The starting design is a 68-residue helical minibinder whose second and third helices lie against a largely helical face of adenosylcobinamide kinase from Halobacillus.

Target sequence: MEKPMLTVVIGGVRSGKSRTAEKAAADTGKHRLHYIAAGVDTDEEMRRRIHHHQKSRENSMHTWVLHEHPVRPSEASFPDGSVVLLDCLTTWATNEWMEMGGDGNVEALVTGMMDEMDRLSKRADQLIIVSNDLFSDAADHPPAIEEYLQLLGALHVKLVSMADYAYHMQFGHAQLKKGPSL

Starting sequence: METVDEFVARLLAQYSPENEEALSGHLALAYWLAYNGTIDPDDPEEARAVGRYYRRIIDEIEARRRAR

Structure prediction before any mutation:
Amino acid sequence: MEKPMLTVVIGGVRSGKSRTAEKAAADTGKHRLHYIAAGVDTDEEMRRRIHHHQKSRENSMHTWVLHEHPVRPSEASFPDGSVVLLDCLTTWATNEWMEMGGDGNVEALVTGMMDEMDRLSKRADQLIIVSNDLFSDAADHPPAIEEYLQLLGALHVKLVSMADYAYHMQFGHAQLKKGPSL
Amino acid sequence: METVDEFVARLLAQYSPENEEALSGHLALAYWLAYNGTIDPDDPEEARAVGRYYRRIIDEIEARRRAR
């Protein structure tokens, strides 16, 4: 009975967190990898990377399938047993917050988002989640109000509790914070 | 054993406007709290506590940026 694996990669803007997550996905050896983009900027950047990979690395061992889901990422269509990269938790949380009208029902948002992660992890062979830090990232984040910070705090604590591996990006390098040490 | 307050102080001591990436690990606070059992992830009041720590870190960083 194969257990689904959960990996978390957290870092700031330009920290290399997306590349680290992409490498972790590629290292599974699967030929077809699934990318769930929560944000428009994430979509555009990923499209550029896919395009460049196709041009510069002919006969690559893997191909990325892009899924665009600002909310409810569990609705993404991928085969059971896939390797799935969700980019990113903080943008996804912002989108869910704004869809509920920004009124700050933190408990409902945490419950709903954790249910979505559970659905994804049960379908996926591996789920990799990228998350941003709170204070240096993209200009389109909502103001750092207490309810939003409570949402992110709760999600990060629950996610780390669930994760098999957790990486923190420092100076462009992935530091393993949870999981078997090297 | 390092307290949450001591951990936050240590993290902020690494802050430099020229090297804000050194603080990219303030989210490691959530990891640290989860590993040390200080915060129950299923308790809404504990979620508020994590939010207050995030607020404190953000406020301190903004204050240091303004002092430049």

All structures and binding outcomes here are predictions, with no experimental support. Target Ile10 and all residues numbered above 100 belong to the kinase, and the rest to the binder.

On helix 2, His26 lies against Asp133, Leu134 and Phe135, while Ala30 and Ala34 cover Val157. On helix 3, Tyr54 sits against Leu152 and Gly153, and Ile58 and Ile61 meet Phe135. Each design is compared with the parent sequence, the best one so far.

The first design changes alanine 22, a loop residue against Phe171, to glycine, and alanine 34, on Val157, to valine. Carrying both mutations, the modelled complex appears far more stable, and this becomes the parent sequence. Gly22 only grazes the target, while Val34 stays on Val157. His26 and Tyr35 gain hydrogen bonds to Asp133 and Lys178 respectively, and Asp42 loses its salt bridge to Lys158. Valine may fill the hydrophobic contact better, but neither mutation is tested alone.

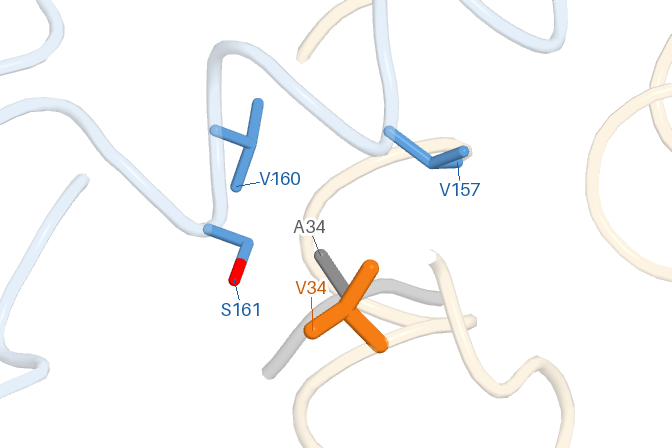
Alanine 34 to valine near Val157, Val160 and Ser161, with the old side chain gray, the new one orange and target residues blue. The close-ups each come from a single predicted structure, whose polar contacts are dashed; the text follows the consensus of the predictions, so the two can differ.

The next design changes histidine 26 to aspartate, arginine 48 to proline and glutamate 62 to lysine. His26 hydrogen-bonds to Asp133, Arg48 pairs with Glu107, and Glu62 has no stable partner. Following these mutations, the target is predicted to be bound better, and all three are kept. Lys62, on helix 3, hydrogen-bonds to the backbone of Ala138 and His141, and Pro48 trades the salt bridge for contact with Ala154. These gains may outweigh the repulsion between Asp26 and nearby Asp133.

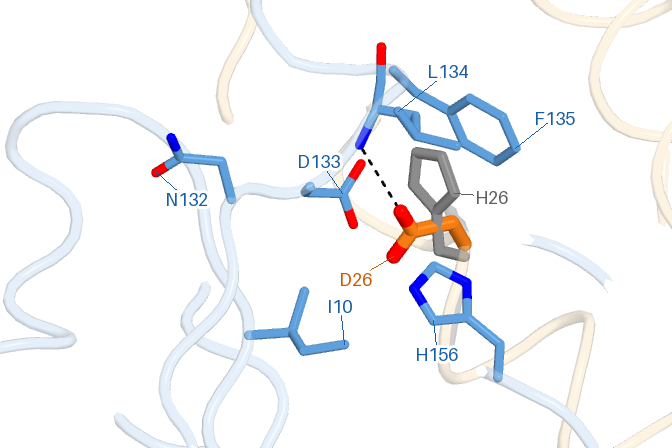
Histidine 26 to aspartate, beside Asp133, Leu134, Phe135 and His156.

Arginine 65 to threonine replaces a helix 3 residue that touches Ala139 and forms a salt bridge with Asp140. The predicted binding outlook is negative. Thr65 keeps only the Ala139 contact, so the lost charge pair is a plausible cost in this background.

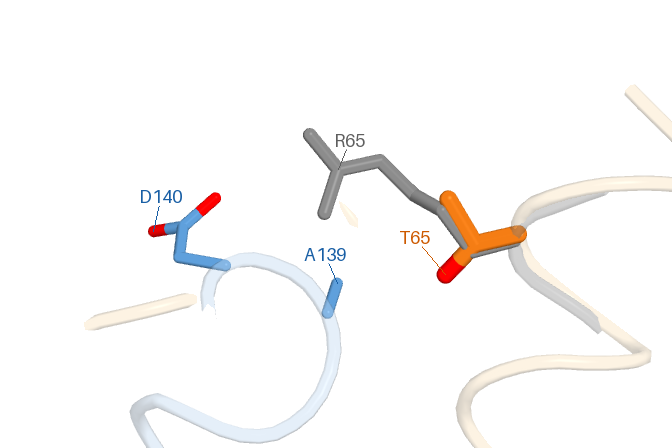
Arginine 65 to threonine, beside Ala139 and Asp140.

Another design changes glutamate 20 to isoleucine, glycine 22 to methionine and valine 50 to lysine. In the loop, Glu20 lies near Asp137 and Asp140 and Gly22 grazes Phe171, while Val50 on helix 3 covers Gly153 and Val157. The expected effect on affinity is strongly detrimental. No reliable binding arrangement emerges, so contacts cannot explain the result, although burying a lysine against this nonpolar patch is probably costly.

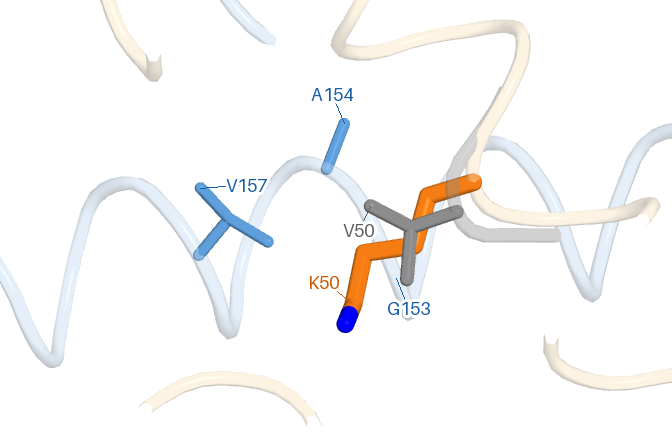
Valine 50 to lysine, near Gly153, Ala154 and Val157.

Isoleucine 39 to tyrosine alters a loop residue resting on Val157. With this mutation, the modelled complex appears less stable than that of the parent sequence. Tyr39 still meets Val157, but Pro41 no longer does, and Gly25 loses its backbone hydrogen bond to Asp133. The larger ring may displace its neighbors.

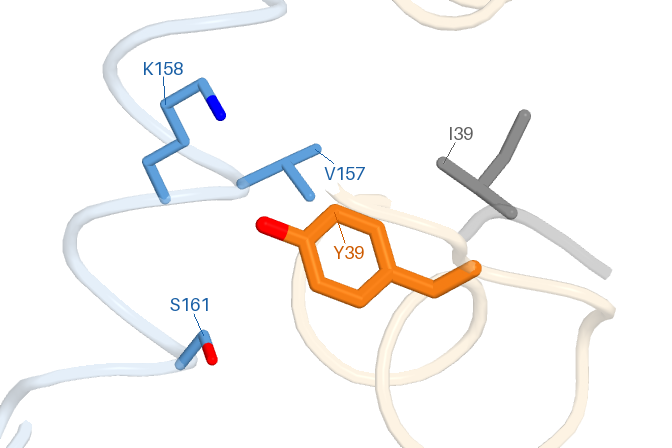
Isoleucine 39 to tyrosine, near Val157, Lys158 and Ser161.

Isoleucine 58 to tyrosine changes a helix 3 contact with Phe135 and Ala138. Following this mutation, the target is predicted to be bound less well. Tyr58 hydrogen-bonds to the Ala138 backbone but leaves Phe135, and Lys62 loses its bond to His141. The site seems to suit a compact aliphatic side chain better than a bulky ring.

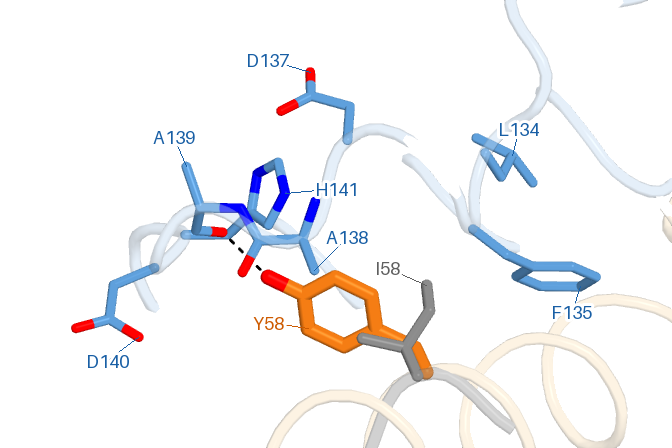
Isoleucine 58 to tyrosine, near Phe135, Ala138 and His141.

Proline 41 to aspartate is paired with isoleucine 57 to methionine. Pro41 nestles against Val157, Lys158 and Ser161 from a loop, and Ile57 touches Phe135 from helix 3. The computed binding outlook is strongly negative. Met57 retains Phe135, whereas Asp41 makes no lasting contact. Losing proline's packing and rigidity is a likely cause, though methionine may contribute.

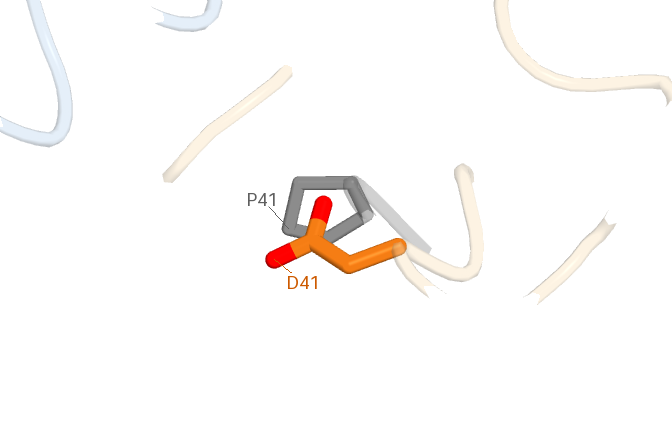
Proline 41 to aspartate, with the old binder laid onto the new pose and no target residue close enough to draw.

A helix 3 design changes glycine 51 to histidine, tyrosine 54 to valine and isoleucine 57 to tyrosine. Gly51 skims Leu149, Gln150 and Gly153, Tyr54 hydrogen-bonds to His156, and both Tyr54 and Ile57 touch Phe135. The predicted effect on affinity is severely detrimental. The binder cannot be placed with confidence. Crowding at position 51 and a cavity at 54 are possible explanations, but cannot be separated.

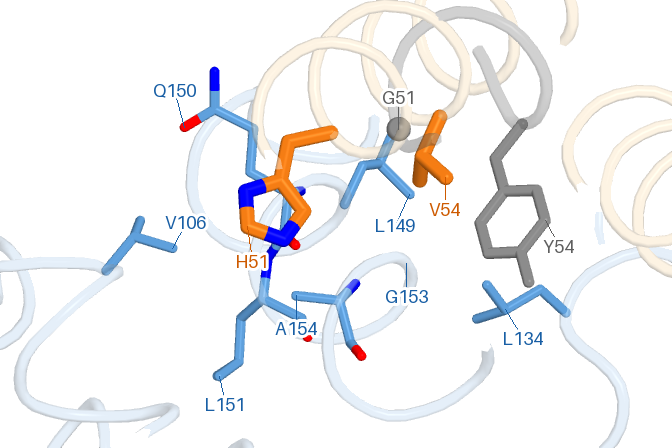
Tyrosine 54 to valine and glycine 51 to histidine, laid onto the earlier design's pose near Leu134, Leu149, Gln150 and Gly153.

Glycine 25 to lysine adds a side chain just before helix 2, where the backbone hydrogen-bonds to Asp133. Carrying lysine, the modelled complex appears less stable. Lys25 leans on Phe135 without that bond, and Arg55 loses a salt bridge to Glu146. A side chain here may shift how the binder sits.

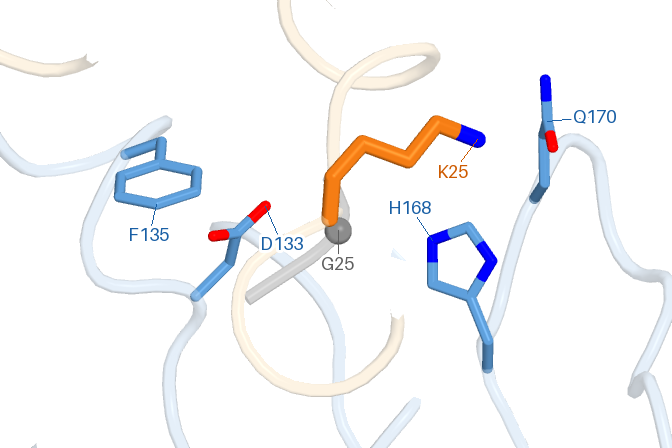
Glycine 25 to lysine, near Asp133, Phe135 and His168.

Aspartate 26 to methionine replaces the acid lying against Asp133, Phe135 and His156. Following this mutation, the target is predicted to be bound better, and the design becomes the parent sequence. Met26 keeps the backbone hydrogen bond to Asp133, gives up the one to Leu134, and adds nonpolar contact with Leu134 and Leu152. Leu23 also gains a backbone bond to Ser136. Relief of charge repulsion and fuller packing of a mostly hydrophobic pocket probably both help.

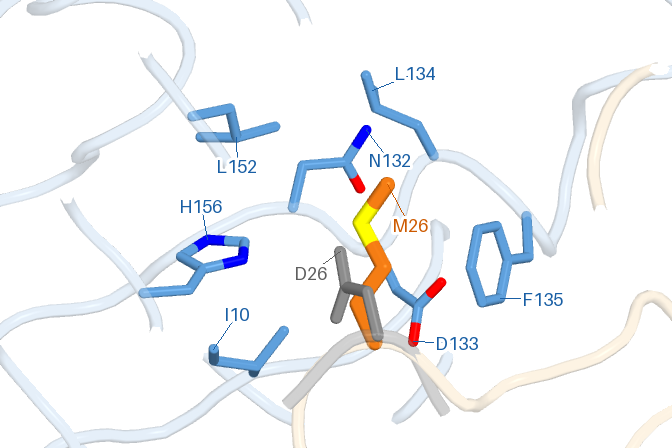
Aspartate 26 to methionine, among Asp133, Leu134, Phe135, Leu152 and His156.

The next design changes tyrosine 15 to phenylalanine, arginine 52 to proline and isoleucine 57 to threonine. Tyr15 brushes Ala139, Arg52 brushes Glu146, and Ile57 rests on Phe135. The predicted binding outlook is negative. Phe15 and Pro52 make no persistent contact, while Thr57 remains on Phe135. Proline within helix 3 may strain it, and threonine offers less nonpolar surface, but neither effect is isolated.

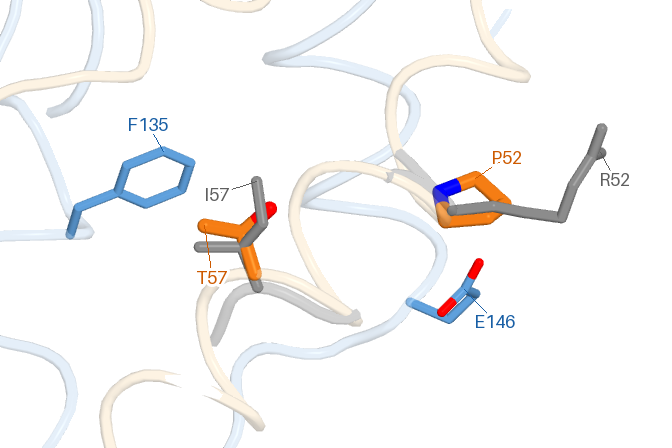
Isoleucine 57 to threonine and arginine 52 to proline, with Phe135 and Glu146.

Glycine 25 to tyrosine is combined with isoleucine 57 to valine and isoleucine 58 to tryptophan. Gly25 bonds to Asp133, and both isoleucines touch Phe135. The expected effect on affinity is detrimental. The new side chains all reach Phe135, but Leu23 loses its hold on Phe135 and Ser136, suggesting that the added rings crowd this region.

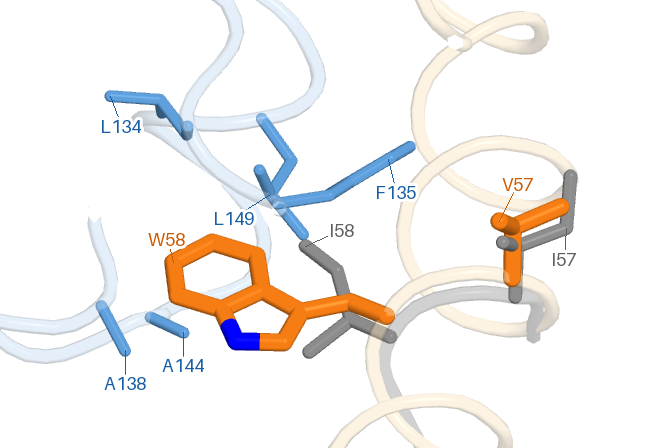
Isoleucine 58 to tryptophan and isoleucine 57 to valine, near Leu134, Phe135 and Leu149.

Glutamine 14 to arginine accompanies tyrosine 54 to serine. Gln14, on helix 1, scarcely reaches Gln170, whereas Tyr54 lies against Phe135, Leu152 and Gly153 and bonds to His156. Carrying this pair, the modelled complex appears far less stable. No dependable pose is found. Both designs that shrink Tyr54 end this way, which suggests an anchoring role, although each contains other mutations.

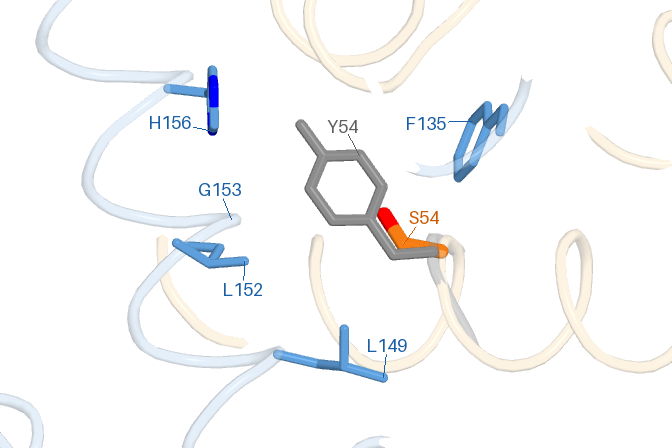
Tyrosine 54 to serine, near Phe135, Leu152, Gly153 and His156.

Another design changes leucine 23 to methionine and arginine 65 to glutamate. Leu23 contacts Phe135 and Ser136, and Arg65 pairs with Asp140. Following these mutations, the target is predicted to be bound about as well as by the parent sequence, which is retained. Met23 reproduces the leucine contacts, and Glu65 touches only Ala139. Either methionine offsets the lost salt bridge, or that bridge matters less than the threonine design implies.

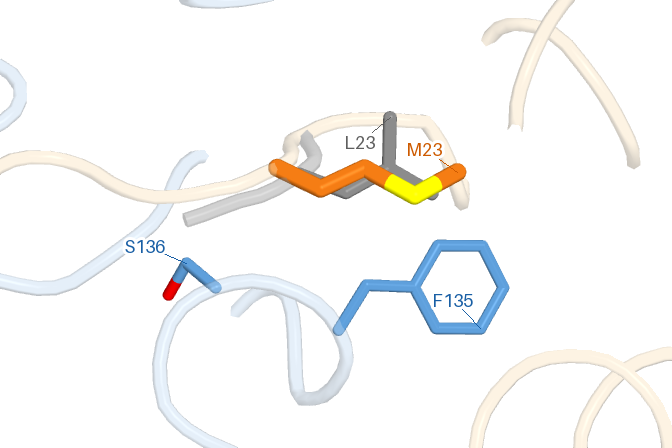
Leucine 23 to methionine, beside Phe135 and Ser136.

Glycine 25 to isoleucine puts a branched side chain on the loop residue bonded to Asp133. The computed binding outlook is negative. Ile25 keeps that bond and touches Phe135, but Leu23 releases Phe135 and Ser136. Lysine, tyrosine and isoleucine here all meet Phe135 while contacts elsewhere are lost, so bulk seems a likelier common cause than loss of the Asp133 bond.

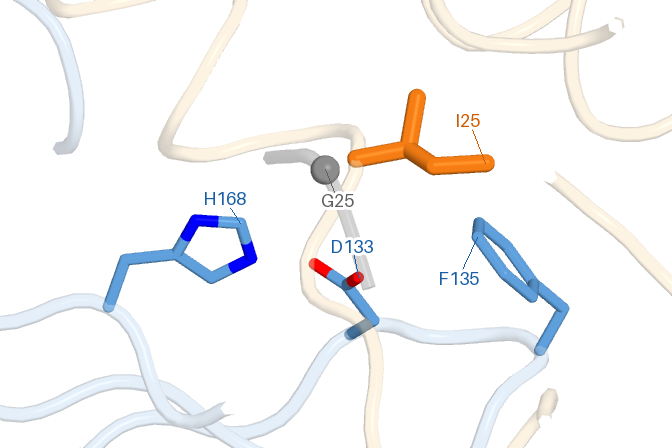
Glycine 25 to isoleucine, near Asp133, Phe135 and His168.

Methionine 26 to glutamate changes the residue enclosed by Asp133, Leu134, Phe135, Leu152 and His156. The predicted effect on affinity is strongly detrimental. Glu26 hydrogen-bonds to the backbone of Leu134 and Phe135, but loses Leu152 and brings negative charge close to Asp133. As with aspartate, hydrogen bonding apparently does not repay the cost of placing an acid in this pocket.

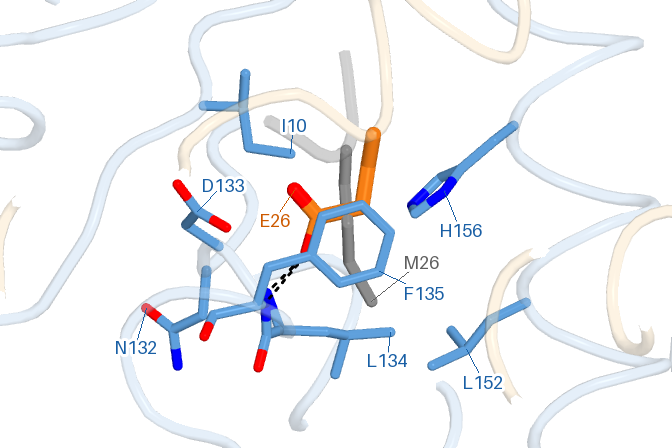
Methionine 26 to glutamate, among Asp133, Leu134, Phe135, Leu152 and His156.

The best design overall is the one that introduces Met26, which also carries Gly22, Val34, Pro48 and Lys62. Its interface is modelled with confidence, and its predicted binding is far better than that of the starting design.

Final sequence: METVDEFVARLLAQYSPENEEGLSGMLALAYWLVYNGTIDPDDPEEAPAVGRYYRRIIDEIKARRRAR

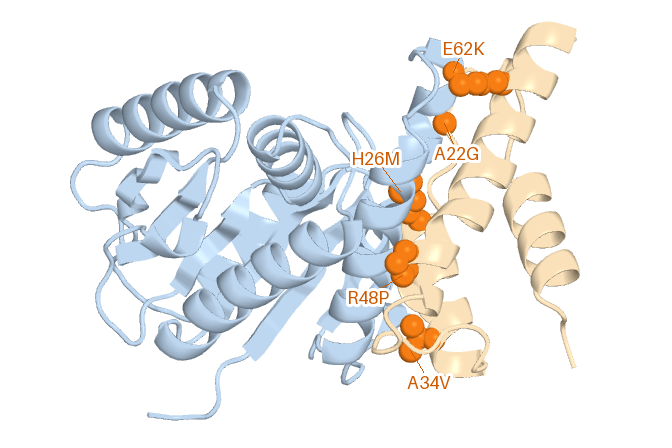
The final complex, with the target pale blue, the binder pale orange and side chains that differ from the start as orange spheres.

Against this target, the predictions favor close-fitting hydrophobic coverage of Phe135 and the helix bearing Leu149 through Val160. The best-supported choices are methionine at 26, glycine at 25 and isoleucine at 39 and 58. Designs with several mutations also point, less certainly, to tyrosine at 54 for its ring and its bond to His156, proline at 41, and valine at 34 and 50. At the rim, the favored design places Arg55 and Arg65 against Glu146 and Asp140, and Lys62 against the target backbone. The predictions disfavor an acid in place of Met26, added bulk at 25, and large rings at 39 or 58, and probably also a charge at 41 or 50 and a small residue at 54.